# Tracing a nanobody interface on a cytochrome c domain-containing protein

A phenylalanine on a helix near the C-terminus stood out on this target, a cytochrome c domain-containing protein: the starting nanobody met it with CDR1, CDR3 and framework residues at once. All structures here were predicted, and the outcomes were computed from them rather than measured.

Target sequence: MPLHERARAAEYLRTAPVIIALMGHTEDVVDQKFSVMGGSALHSDGTYYWRRDTAEYVETYGTRLPSAFMEHGGRTDWHAPSLTDEEIMDIDDFFMSLRTQG

Starting nanobody: QVQLVESGGGSVQPGGSLRLSCVVSGYSGILLATGWFRQVPGKGLEWVSGINSRTGDTYYADSVKGRFTISQDNAKNTVYLQMNSLKPEDTAMYYCAALLTDDGLLIMRMYWGKGTQVTVSS

Predicted structure:
Amino acid sequence: MPLHERARAAEYLRTAPVIIALMGHTEDVVDQKFSVMGGSALHSDGTYYWRRDTAEYVETYGTRLPSAFMEHGGRTDWHAPSLTDEEIMDIDDFFMSLRTQG
Amino acid sequence: QVQLVESGGGSVQPGGSLRLSCVVSGYSGILLATGWFRQVPGKGLEWVSGINSRTGDTYYADSVKGRFTISQDNAKNTVYLQMNSLKPEDTAMYYCAALLTDDGLLIMRMYWGKGTQVTVSS
């Protein structure tokens, strides 16, 4: 991933709305170069979803993101949208089930 | 490419049962979870049930606990919703949803089926 595109994608990933807020730290599992406050918090732009620490992996390692996501981000010139409270709440319970044991 | 196809909807009397199925196909990433949502015309989506595709753990909205059972057959890429003791308020369009991620576990996307109608009335 080109360095300038890496930085733009990482900024997009950091600035998109948070749909599930979490306070715990996560640690870099590749080479222990970073830790992220609320690293498992979930961000979204309404189409895609990702953990807060995803941006650090992209910035630190240039980790390749799916081409469909790169095309999507490029189409919006890497400007993260706002989401309504309704858009955020519709899927919150589903995502919460992924993080908790029943 | 990615397709979710629901089936099993229909009309039943109160107290009746239906079994919904959803086949997930056409994906190349990793399937994290599947579940069911429902929608009454003019209202928002309501989450009904979910299953963690990796652990098999199941989850239910309070309104359906004890009456609905979600299960999966990973060999067939299929998730099921057994709906028992159906009530008129369960009448809705039921949508299957799947959460997929890339191989790097960095970017996720939700995919939706087109829905199957469930109608509970006398």

Numbering runs sequentially along each chain, with no antibody scheme. That phenylalanine, target F94, lay against binder A33, F37, W47 and M110. Nearby, CDR3 residue I107 nestled among target Y48, W50, L65, P66 and F69, while its neighbours L106 and M108 made backbone hydrogen bonds to target T54 and Y49. Each mutant was built on the incumbent, the best design so far, and compared with it.

## T34->F/N52->W/I107->Y

This mutant scored far below the starting design, which remained the incumbent. Binder T34 and N52 had only grazed target F94 and L98, whereas I107 had occupied the largely aromatic pocket. No reliable pose emerged afterwards. Tyrosine may have been too bulky there, though all three side chains grew.

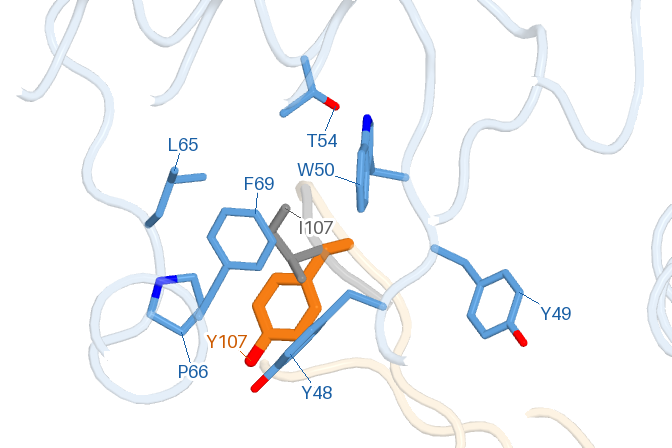
Binder I107->Y, with the old side chain gray, the new one orange, and target residues including Y48, W50 and F69 blue. Dashes in these pictures mark polar contacts in a single prediction; the description keeps to bonds found in a majority of the models.

## T55->S/M108->L

The pair was expected to reduce affinity and was dropped. In CDR2, S55 gained a hydrogen bond to target Q101. Binder L108 kept the backbone bond to target Y49 but lost methionine's contact with W50, and binder L106 lost its hold on target T54. Branched leucine may have fitted less well than flexible methionine.

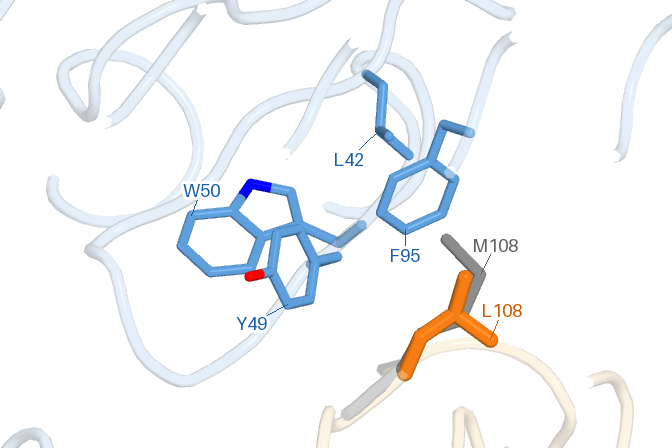
Binder M108->L beside target L42, Y49, W50 and F95.

## D57->R/D102->P

These changes came out behind in the prediction. R57 in CDR2 only brushed target T100 and Q101. In CDR3, P102 gave up aspartate's contact with target P66, and L106 lost its bond to target T54 and its packing against L65, suggesting that proline had shifted the loop.

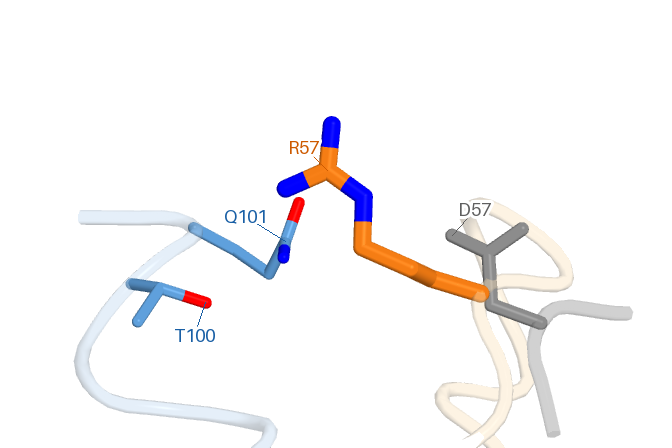
Binder D57->R near target T100 and Q101.

## G35->R/T55->V/D57->T

This combination was predicted to destabilize the complex greatly. R35 in CDR1 pressed against target F94, which glycine had hardly reached, while the two CDR2 positions lost their faint contact with target Q101. Binder F37, W47 and M110 lost contacts with target I91, F94 and F95, respectively, so arginine may have crowded the helix.

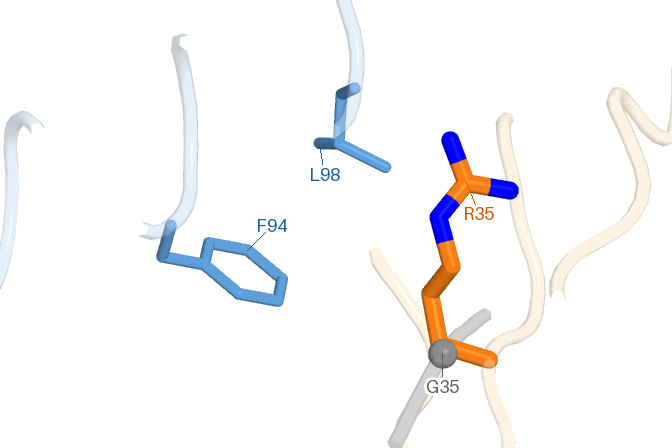
Binder G35->R alongside target F94 and L98.

## A33->G/N52->S/Y59->S

The mutant scored above the starting design and became the incumbent. G33 in CDR1 gave up most of alanine's packing against target F94 and L98, and S52 in CDR2 stayed peripheral. Binder S59 hydrogen-bonded to target S97 without tyrosine's packing against S97 and Q101, while binder M108 gained target F95. Smaller side chains may have let the helix settle better, although no change was tested alone.

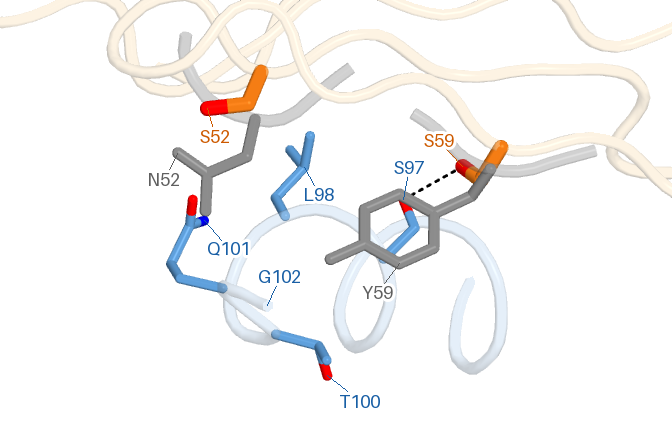
Binder Y59->S/N52->S with target S97, L98, T100 and Q101.

## T58->A/R109->E

Expected to enhance affinity, both changes were carried forward. Binder position 58 in CDR2 had no lasting contact before or after. In CDR3, E109 still lay against target Y48 but lacked arginine's hydrogen bond to it. The charge reversal might have mattered, but the contacts did not explain the gain.

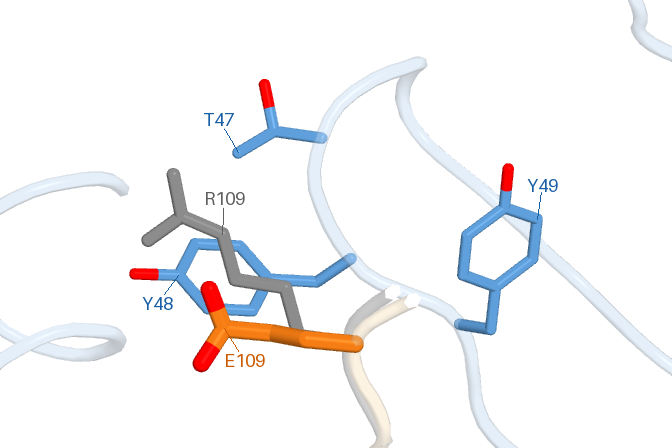
Binder R109->E next to target T47, Y48 and Y49.

## G33->F/T34->W

These two CDR1 aromatics came out far behind the incumbent in the prediction. Binder F33 leaned on target L98, while W34 lost threonine's light touch on target F94. Bulk beside the helix may have been unwelcome, though the contacts hardly accounted for so large a drop.

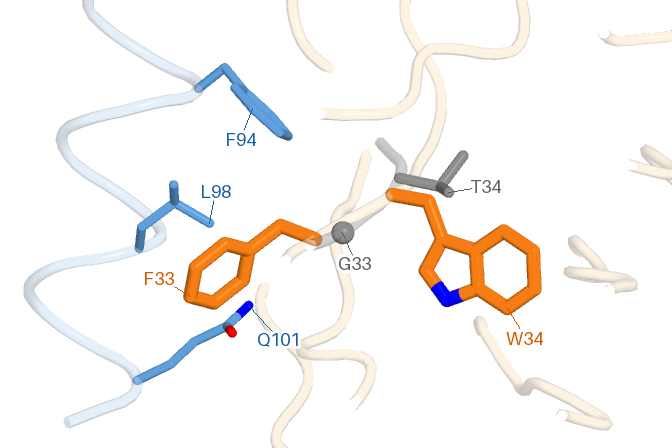
Binder G33->F/T34->W near target F94, L98 and Q101.

## I51->L/L105->V/M108->I

This trio scored far below the incumbent. Previously, binder I51 had skimmed target L98, the binder's L105 backbone had bonded to target R51, and binder M108 had touched target Y49, W50 and F95. The mutant could not be placed with confidence. Two beta-branched residues may have strained CDR3, conservative as the changes looked.

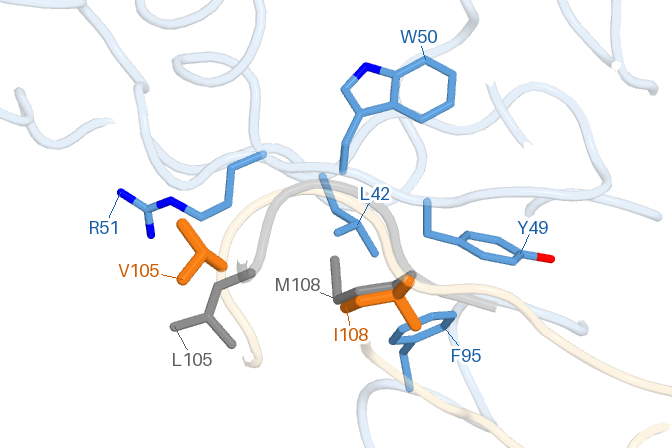
Binder M108->I/L105->V with target Y49, W50, R51 and F95.

## L32->Y/G35->T

The prediction put this CDR1 pair far behind. Binder position 32 traded a marginal contact with target L98 for one with Q101. Binder T35 packed against target F94 and hydrogen-bonded to S97, and binder D103 gained a salt bridge to target R64. However, binder W47, D102 and L105 lost target F94, P66 and R51, respectively. As with arginine, filling position 35 seemed to cost existing framework packing.

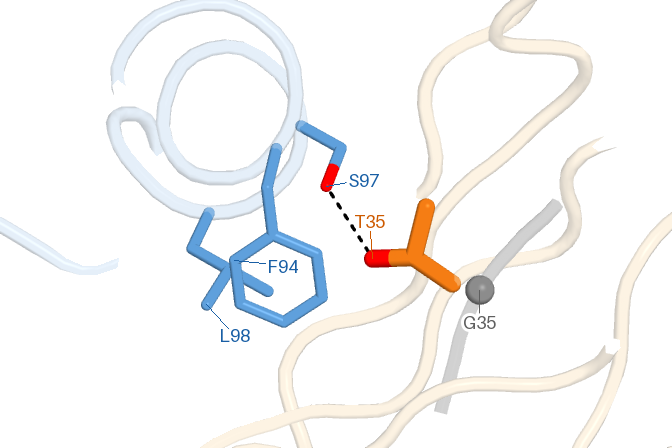
Binder G35->T beside target F94, S97 and L98.

## G33->N/S52->A/I107->M

Together these were expected to reduce affinity sharply. Binder G33 and S52 had made only glancing contact with the helix, while I107 had filled the pocket around target W50. With no trustworthy pose afterwards, the cause stayed uncertain, but that pocket may have needed isoleucine's shape as well as its hydrophobicity.

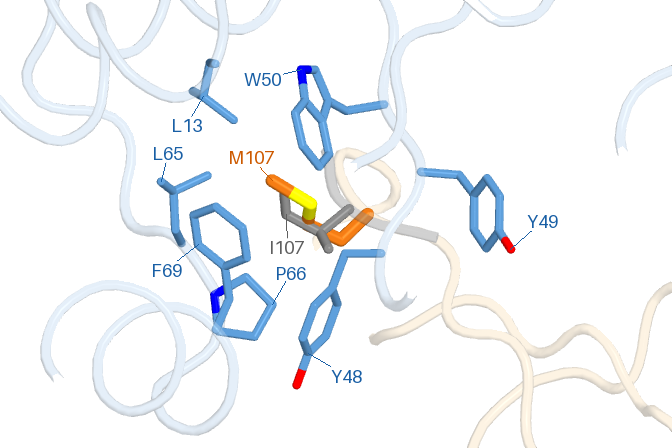
Binder I107->M among target Y48, W50, L65, P66 and F69.

## G33->L/S52->G/M108->I

This mutant was predicted to destabilize the complex substantially. Binder L33 now reached target F94 and L98 firmly, and the binder's G52 backbone bonded to target Q101. Binder I108 kept target Y49 and F95 but, like leucine earlier, missed W50, and binder L105 lost its bond to target R51. Extra helix contact apparently did not compensate.

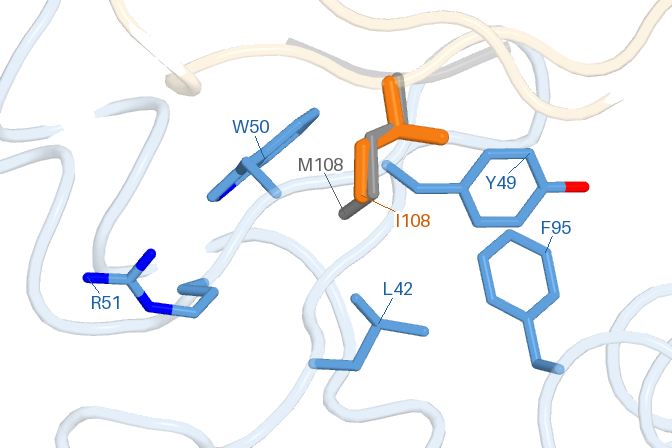
Binder M108->I alongside target Y49, W50, R51 and F95.

## R54->D/D103->E

The pair came out ahead in the prediction, making a new incumbent. Neither binder position, 54 in CDR2 or 103 in CDR3, touched the target consistently before or after, so contacts offered no explanation. As with R109->E, the binder became more negative, which hinted at a longer-range electrostatic effect.

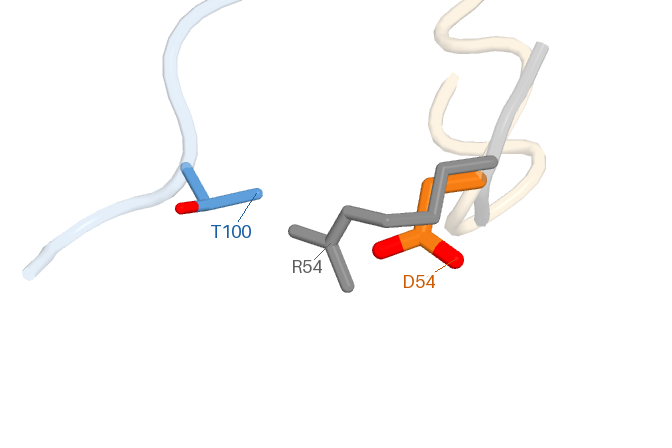
Binder R54->D with target T100.

## S59->V/L105->W

This mutant scored below the new incumbent. Binder V59 rested against target S97, as serine did by this stage. In CDR3, W105 made a backbone bond to target R51 that leucine no longer held, but M108 lost target F95. Either that loss or the removal of serine's hydroxyl could have contributed.

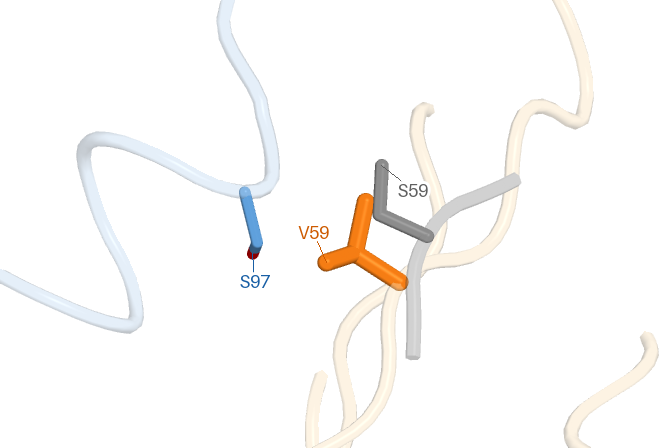
Binder S59->V next to target S97.

## S28->T/G33->A/S59->Y

These changes were expected to reduce affinity considerably. CDR1 position 28 stayed off the interface. Restoring binder A33 and Y59 brought back packing against target F94, L98 and Q101, but binder L99 lost target L98 and binder M108 lost target F95. Larger residues here may have held the helix away from CDR3.

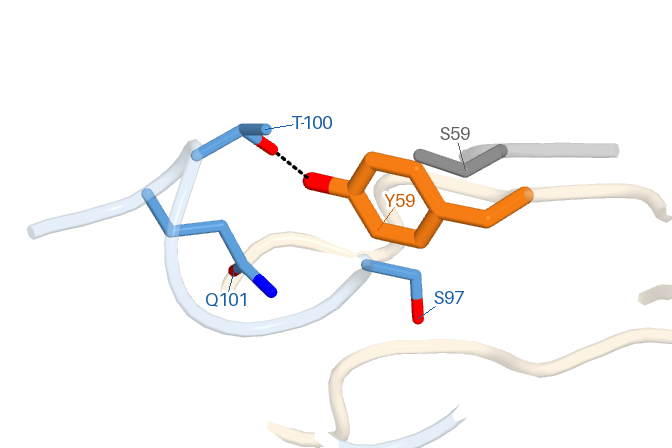
Binder S59->Y near target S97, T100 and Q101.

## S59->Y/E109->H

The mutant came out far behind in the prediction. Binder Y59 touched target T100 as well as S97, and binder H109 touched target T47 as well as Y48. Those additions did not explain the decline; renewed bulk at 59 and lost negative charge at 109 were both plausible causes.

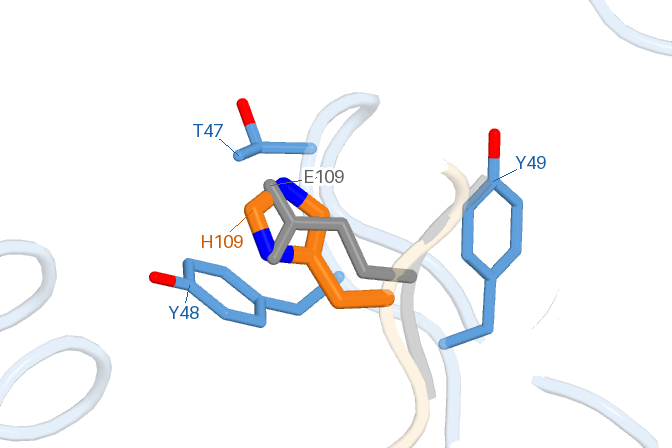
Binder E109->H beside target T47, Y48 and Y49.

## S52->Y/L99->P

This pair scored far below the incumbent. L99 in CDR3 had covered target F94, F95 and L98, with binder S52 just grazing the last of these. No dependable pose remained. Proline, which lacks leucine's reach and constrains the backbone, may have undone that packing, or tyrosine may have crowded the helix.

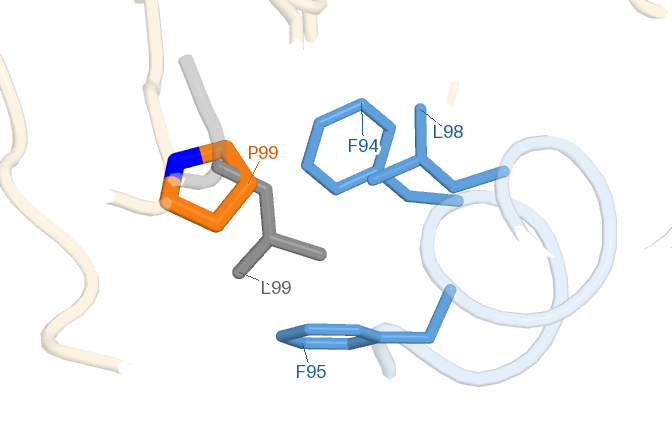
Binder L99->P with target F94, F95 and L98.

## G50->H/I107->L

The changes were predicted to destabilize the complex severely. G50 in CDR2 had sat at the edge of target S97, and binder I107 in its pocket, but the mutant's placement was too uncertain to read. Either histidine's bulk or leucine's different branching could have been responsible.

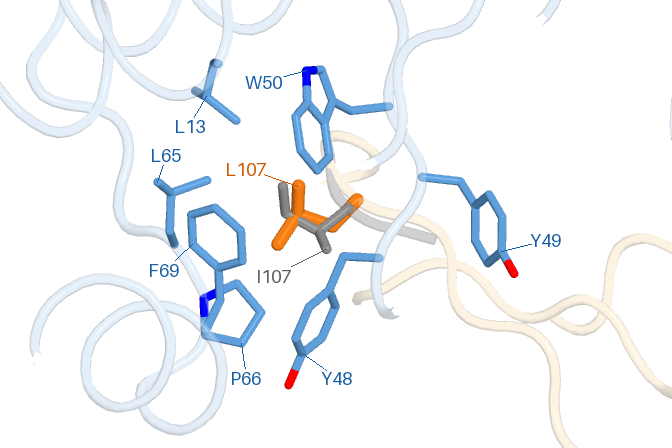
Binder I107->L among target Y48, W50, L65, P66 and F69.

## G50->P/L99->I

This mutant also scored far below the incumbent. Binder I99 retained leucine's contacts with target F94, F95 and L98. Binder P50 met target F94, S97 and L98, where glycine had only skimmed S97, but binder W47 lost target S97 and binder M110 lost target Y49. Proline may have displaced better packing.

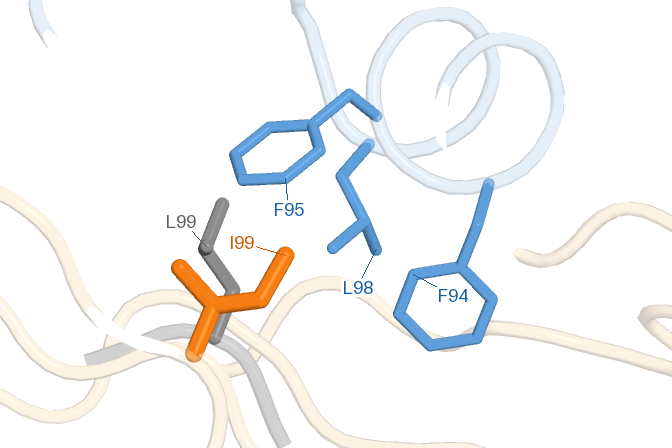
Binder L99->I alongside target F94, F95 and L98.

## A33->G/N52->S/R54->D/T58->A/Y59->S/D103->E/R109->E

The best design overall carried these changes. It scored far above the start, with a confidently predicted interface.

Final nanobody: QVQLVESGGGSVQPGGSLRLSCVVSGYSGILLGTGWFRQVPGKGLEWVSGISSDTGDASYADSVKGRFTISQDNAKNTVYLQMNSLKPEDTAMYYCAALLTDEGLLIMEMYWGKGTQVTVSS

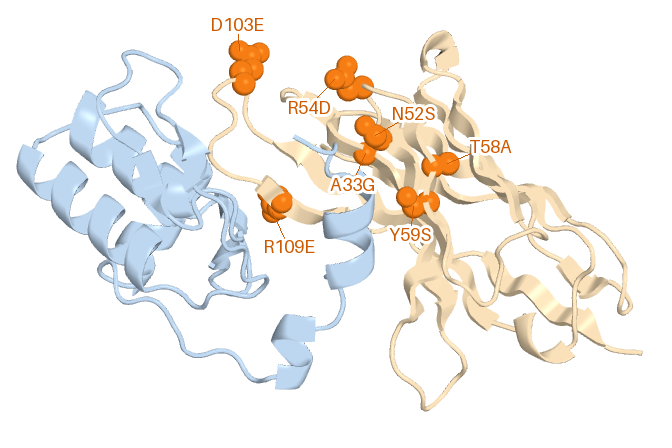
The whole final complex, with the target pale blue, the binder pale orange, and side chains differing from the start as orange spheres.

## What this target wants from a binder

The predictions favored a hydrophobic CDR3 anchored by backbone hydrogen bonds, from binder L106 to target T54 and from binder M108 to target Y49. Between them, I107 filled the pocket of target Y48, W50, L65, P66 and F69. Mutants with tyrosine, methionine or leucine there all lacked a reliable pose. At binder position 108, only methionine was seen to reach target W50.

On the target helix around F94, the favored packing came from the binder's aromatic F37 and W47 and its hydrophobic L99 and M110. Surrounding binder positions did best small: glycine at 33, 35 and 50, and serine at 52 and 59. Acidic residues in place of arginine at 54 and 109 also accompanied predicted gains.

The predictions argued against bulk beside the helix, branching at binder position 108, and proline at 50, 99 or 102. Since every mutant combined changes, these preferences remained inferences, but preserving the existing packing repeatedly fared better than adding contacts around it.